Our target is a DUF982 domain-containing protein from Phyllobacteriaceae, or possibly one domain of it. The site is mostly helical, mixing hydrophobic and charged side chains.

Target sequence: MTGLIRFERPVVVQVSRRSSERIVFDVNDAAAILLRDLHHETDKRRIAMDTCLQVLRGKTHPPAARRAFVAAALEARILRGD

We start from this antibody Fv: VH: EVQLVQSGAEVKKPGASVKVSCKASGYTFTNFMMYWVRQAPGQGLEWIGEINPKNGNTNFNEKFKSRATLTVDTSTSTAYLELSSLRSEDTAVYYCARGLFSDYWGQGTLVTVSS VL: DIQMTQSPSSLSASVGDRVTITCKASQNISFILAWFQQKPGKAPKGLIYSAISLLSGVPSRFSGSGSGTDFTLTISSLQPEDFATYYCQQVSKDPLTFGQGTKVEIK

The two are predicted to dock like this:
Amino acid sequence: MTGLIRFERPVVVQVSRRSSERIVFDVNDAAAILLRDLHHETDKRRIAMDTCLQVLRGKTHPPAARRAFVAAALEARILRGD
Amino acid sequence: EVQLVQSGAEVKKPGASVKVSCKASGYTFTNFMMYWVRQAPGQGLEWIGEINPKNGNTNFNEKFKSRATLTVDTSTSTAYLELSSLRSEDTAVYYCARGLFSDYWGQGTLVTVSS
Amino acid sequence: DIQMTQSPSSLSASVGDRVTITCKASQNISFILAWFQQKPGKAPKGLIYSAISLLSGVPSRFSGSGSGTDFTLTISSLQPEDFATYYCQQVSKDPLTFGQGTKVEIK
């Protein structure tokens, strides 16, 4: 995993009450959660996915994706550690 | 409600330039990239380029890079496409679209290039 | 450049039919694909992003599937308002590219 996509600090989420906490280390981890584990379509989910993919395209940097992902995770009530 | 409202149709001569505006409303303008796409009559869709309104950074399809300019005015929430050295094959409807996945589109601006 | 190839180029179907449109990428694009609907004389409208994620306000009869190189848009029960041309787009690598489109005609 390259440093180009790694978050400077991980994000901790819990996608359901029945699941264990998951540690989100990078843009790929975040994108997977946005794709598979958030089901309600919102602007914050869209912004977070768009920003994660812009990091993968090399057009922006991981801190922007981290902030967008945290906002989406907070809105979805899955954020446990920032 | 998200809206992208584009400037009106243009008729240009070969060699001229055109500047198309796209005024955004109903969302925070700097939260989404702005994309530009065109569609020649009876043809498919072609990506021109993109601009990040937060910092003005652009990225282009190489086909257009020498002739296209993308700008934003964040005080008016407006994006602009300028295309120079126009040719007849540049006749198309030009669209702005919000975000990488283009969830909202402007109504389109017909640019006709004819002698 | 990543070439996006749609199949079929056109189709005719009856109201209530299940319609399947495919999109094949010349390279692996993971899930980084969108689907659009365009009616004559109108701007395109987003349907699906990230291959499978339905946009707000899009009827649930639309669904997307696939990853890698092979993607499918399905309309489970075709309605008269679904007469349109459908496009896929990869947004994984520059230049961003569209499929050539699939025209859906209602019998």

All the structures and binding effects we discuss come from prediction, and none from measurement. H: and L: mark the binder's heavy and light chains, each numbered sequentially. Target residues have no prefix.

## Design 1

Here is the binder carrying H:L100→Y and L:L96→A, which is predicted to fall far behind the starting design. In CDR-H3, tyrosine keeps leucine's contacts with L53 and R57 and adds Q54, but the backbone hydrogen bond to D50 disappears. In CDR-L3, alanine no longer reaches R57. Either loss could matter.

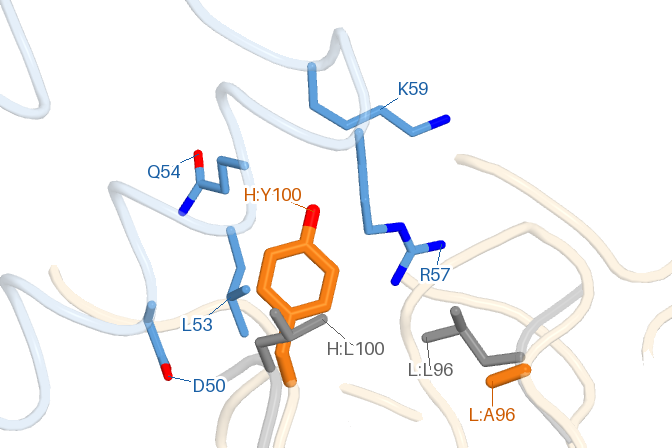
H:L100→Y and L:L96→A near D50, L53, Q54, R57 and K59, with old side chains gray, new ones orange and target residues blue. Each close-up shows one of several predicted models, with close polar atoms joined by dashes; only those that persist from model to model count as bonds in the text.

## Design 2

Taken on its own, H:Y35→W appears to strongly disfavor predicted binding. This CDR-H1 tyrosine hydrogen-bonds to Q54 and R57. Tryptophan, bulkier and lacking the hydroxyl, makes no lasting contact with the target.

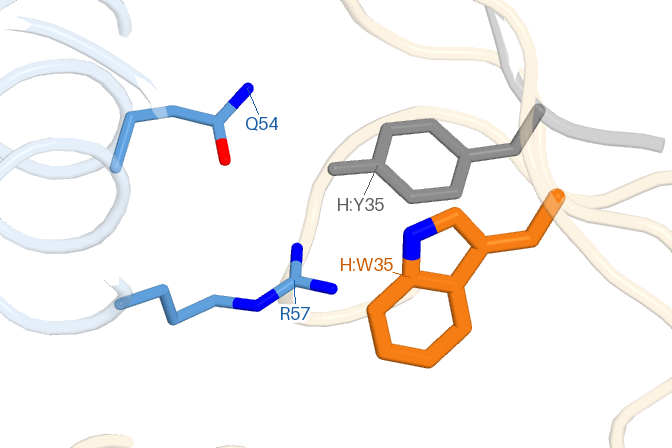
H:Y35→W beside Q54 and R57.

## Design 3

With H:E50→L and L:L55→R, the binder is expected to grip far worse. Leucine cannot form the CDR-H2 glutamate's salt bridge with R57, and the hydrogen bonds from H:Y35 and H:N59 go too. Position L:55, in CDR-L2, only grazes the target either way, so I suspect the heavy-chain substitution.

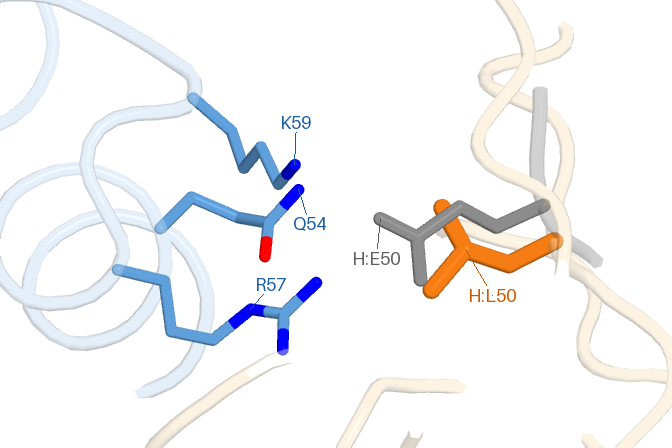
H:E50→L near Q54, R57 and K59.

## Design 4

For L:D94→S, the prediction is a large impairment. This CDR-L3 aspartate forms salt bridges with R57 and K59. With neutral serine, the complex cannot be placed reliably, so we can only infer that the charge helps anchor it.

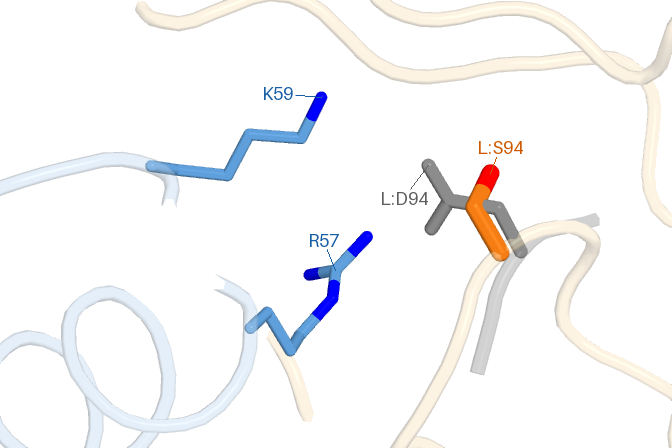
L:D94→S beside R57 and K59.

## Design 5

Next is the binder carrying L:F31→L, which is predicted to underperform the best design so far by a wide margin. The CDR-L1 phenylalanine spans L35, M49 and L53, while leucine keeps only L35. This hydrophobic patch seems to need the ring's breadth.

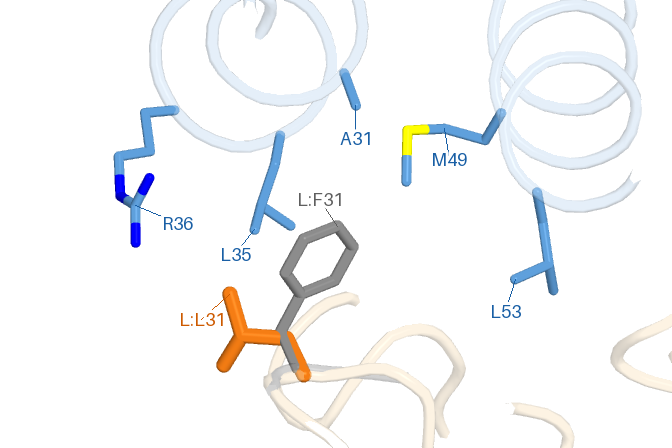
L:F31→L near A31, L35, R36, M49 and L53.

## Design 6

Taken together, H:Y35→F and H:S102→D appear to disfavor binding in the model. Phenylalanine keeps the ring but loses the hydrogen bonds to Q54 and R57, again pointing to the hydroxyl. In CDR-H3, serine brushes R46 and aspartate finds no stable partner, so that substitution may also contribute.

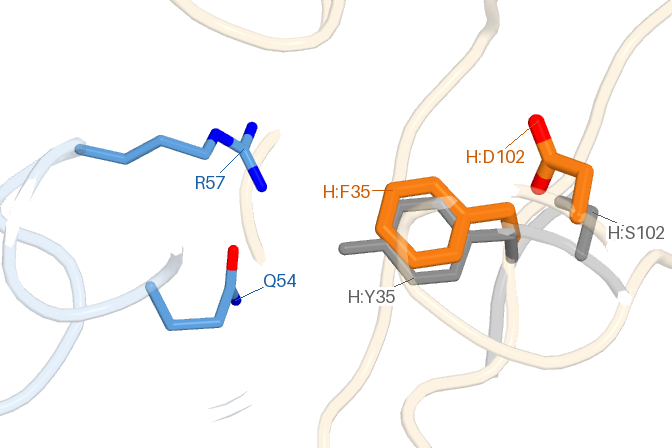
H:Y35→F and H:S102→D, with Q54 and R57.

## Design 7

With H:N59→A and H:G99→N, the computed grip is much weaker. Alanine gives up the CDR-H2 asparagine's hydrogen bond and close contact with K59. The new CDR-H3 asparagine rests against D50, which glycine hardly reaches, but replacing a glycine can strain a loop. We cannot separate these effects.

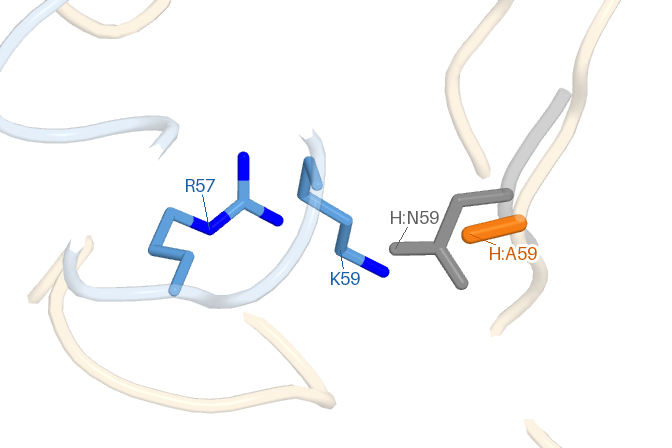
H:N59→A near R57 and K59.

## Design 8

L:L54→M is a probable impairment to predicted binding. This CDR-L2 leucine only skims E41, and methionine makes no steady contact. Elsewhere, H:Y35 loses Q54 and L:F31 loses M49, but the local contacts do not explain why.

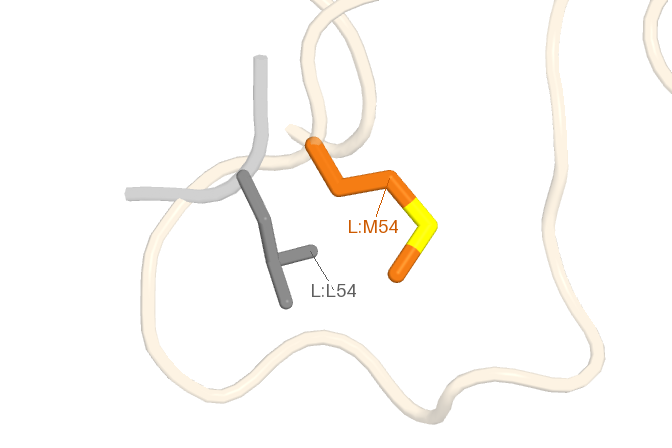
L:L54→M, with no target residue close enough to draw.

## Design 9

Now the binder carries H:N31→D and L:I32→A, and is predicted to outperform the best design so far. In CDR-H1, aspartate lies against I47 just as asparagine does. In CDR-L1, alanine largely withdraws from L53, while neighboring L:F31 gains A31. Perhaps the smaller residue lets the ring settle, or the added negative charge suits an arginine-rich site. Neither is tested alone, and both carry forward.

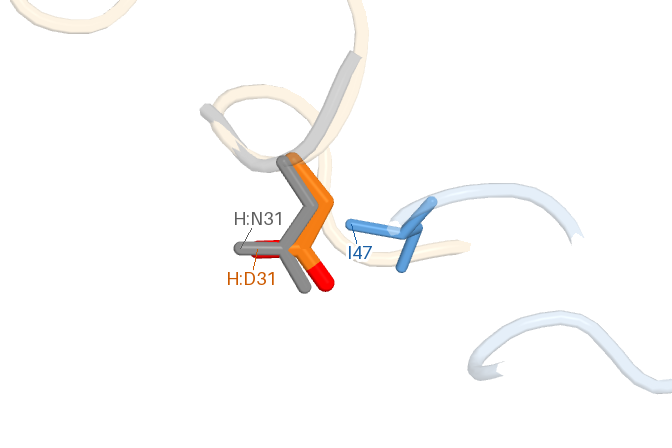
H:N31→D beside I47.

## Design 10

In combination, L:S50→R and L:L96→F appear to strongly disfavor modelled binding. Beforehand, the CDR-L2 serine sits against M49 and the CDR-L3 leucine against R57. Afterward, there is no dependable arrangement to inspect. Both replacements are larger, so crowding is plausible.

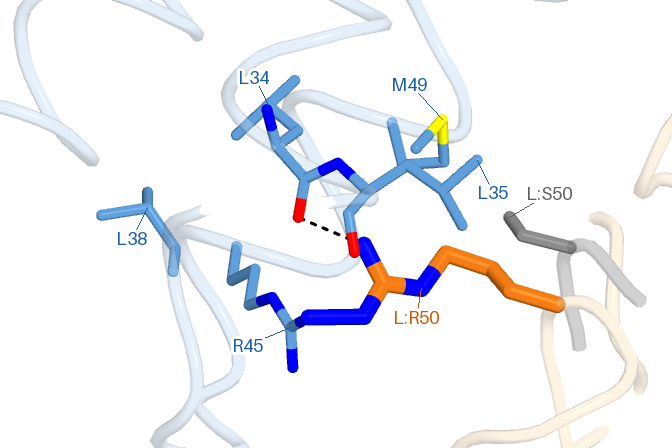
L:S50→R near L34, L35, L38, R45 and M49.

## Design 11

With L:V91→T, the binder is predicted to hold on far less well. Both residues make only glancing contact with L53 and R57 from CDR-L3, so contacts do not explain the drop. Threonine may put a hydroxyl where nonpolar surface is preferred.

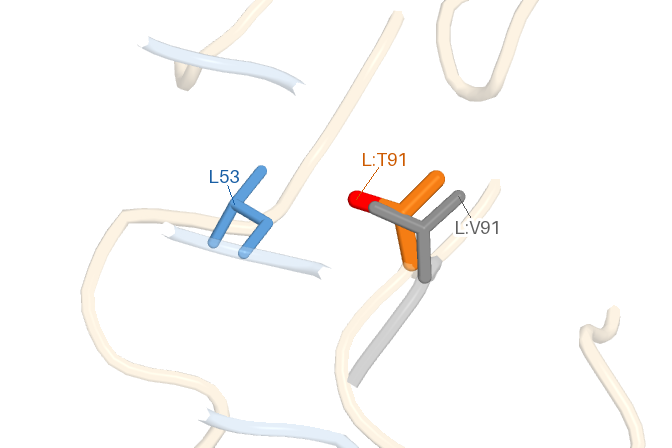
L:V91→T beside L53.

## Design 12

For H:D103→K with L:S56→T, we expect a large impairment. The CDR-H3 aspartate forms a salt bridge with R46, and lysine replaces that attraction with a like charge. In CDR-L2, threonine hydrogen-bonds to E41, which serine only brushes, but L:Y49 loses its own bond there. Charge reversal is the likelier cause.

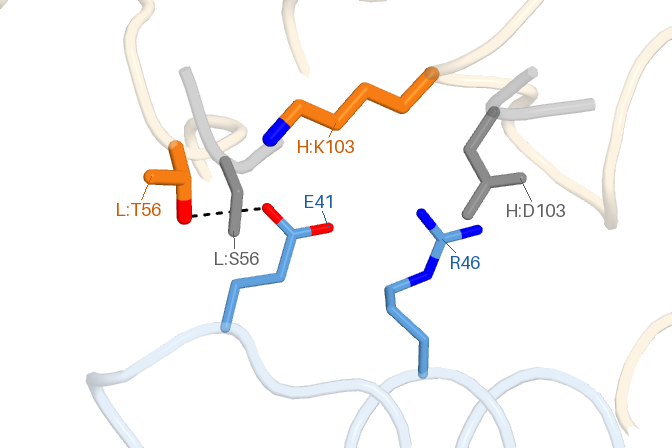
H:D103→K and L:S56→T near E41 and R46.

## Design 13

Here the binder carries L:Y49→T and L:D94→T, and its predicted binding falls far below the best design so far. The framework tyrosine hydrogen-bonds to E41 and R45 and lies against R46 and M49. Threonine keeps none of this. At L:94, the salt bridges to R57 and K59 vanish, and the whole binder shifts. Both losses probably matter.

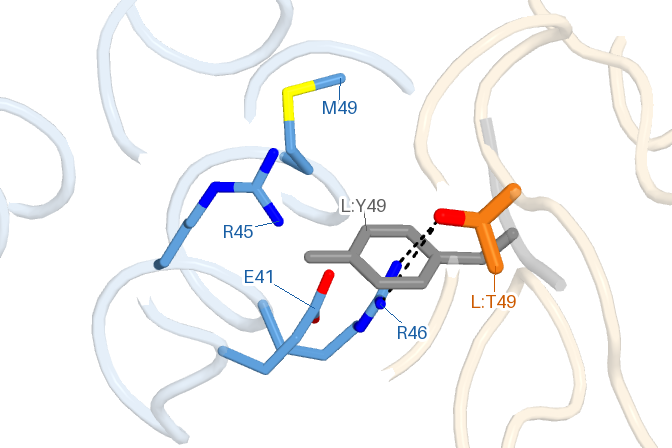
L:Y49→T near E41, R45, R46 and M49.

## Design 14

By itself, L:L96→I appears to disfavor computed binding. Leucine fits against R57, whereas isoleucine scarcely reaches it, and H:Y35 loses its bond to Q54. These side chains are isomers, so shape seems to matter here.

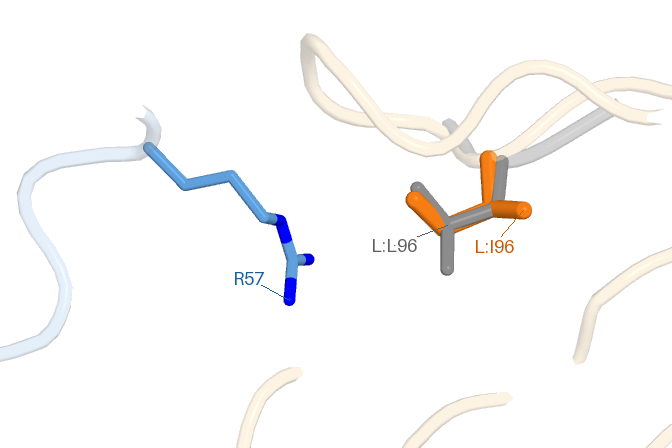
L:L96→I beside R57.

## Design 15

With L:A32→L, the modelled grip is far worse. Leucine restores the L53 contact that alanine nearly lacks, but H:L100 loses its backbone hydrogen bond to D50. The original isoleucine touches L53 with that bond intact, so leucine's particular shape may disturb the fit.

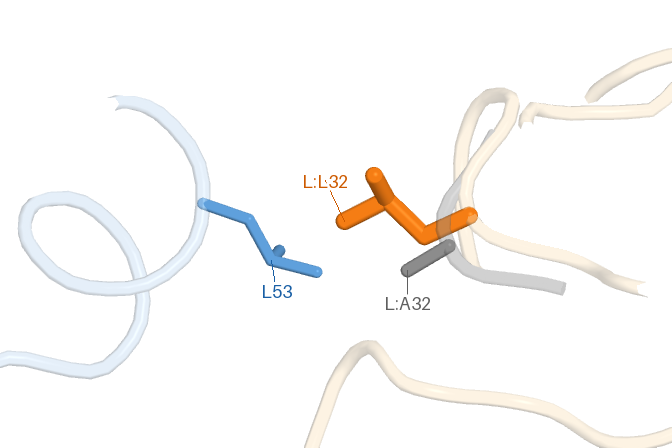
L:A32→L beside L53.

## Design 16

H:M33→F is a probable improvement in predicted binding. The CDR-H1 methionine only grazes Q54, while phenylalanine lies against both Q54 and K59. Nearby, H:F32 trades R46 for D50 and H:L100 gains Q54, although H:R98 loses a salt bridge with D43. The ring plausibly fills spare room along the target's long side chains. We keep this substitution.

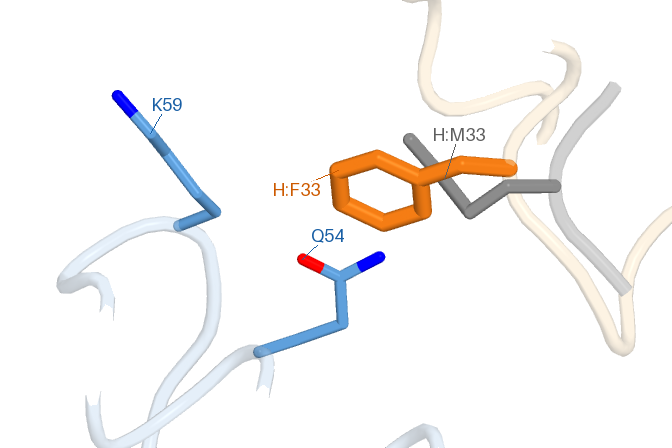
H:M33→F beside Q54 and K59.

## What this target wants

The best design overall combines H:N31→D, L:I32→A and H:M33→F. It is predicted to bind far better than the start, with a confidently modelled interface.

Final sequence: VH: EVQLVQSGAEVKKPGASVKVSCKASGYTFTDFFMYWVRQAPGQGLEWIGEINPKNGNTNFNEKFKSRATLTVDTSTSTAYLELSSLRSEDTAVYYCARGLFSDYWGQGTLVTVSS VL: DIQMTQSPSSLSASVGDRVTITCKASQNISFALAWFQQKPGKAPKGLIYSAISLLSGVPSRFSGSGSGTDFTLTISSLQPEDFATYYCQQVSKDPLTFGQGTKVEIK

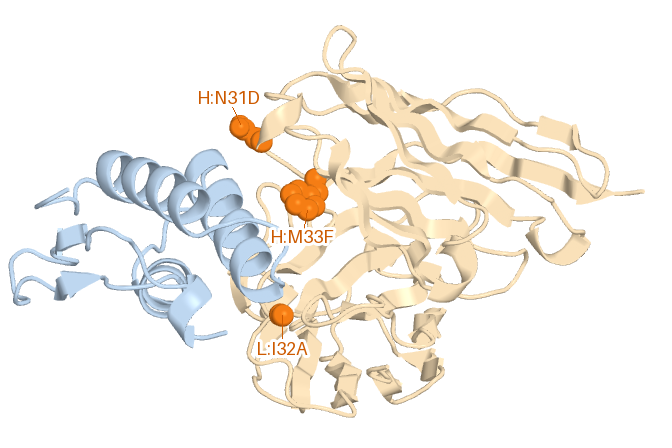
The final complex, with the target pale blue, the binder pale orange and side chains that differ from the start as orange spheres.

The predictions favor acidic side chains facing the target's basic ones: L:D94 at R57 and K59 and, on evidence from paired substitutions, H:E50 at R57 and H:D103 at R46. They favor hydrogen bonding from H:Y35 to Q54 and R57, and probably from L:Y49 to E41 and R45 and from H:N59 to K59.

Around that polar network, they favor closely fitted nonpolar groups: phenylalanine at L:31 across the hydrophobic patch, phenylalanine at H:33 against Q54 and K59, and leucine at L:96 against R57. The best design also retains H:L100, with its backbone bond to D50.

They argue against neutralizing or reversing those acidic side chains, removing the tyrosine hydroxyls, or placing leucine at L:32. Even conservative substitutions at L:54, L:91 and L:96 cost predicted binding, so a similar side chain is no guarantee of a similar fit.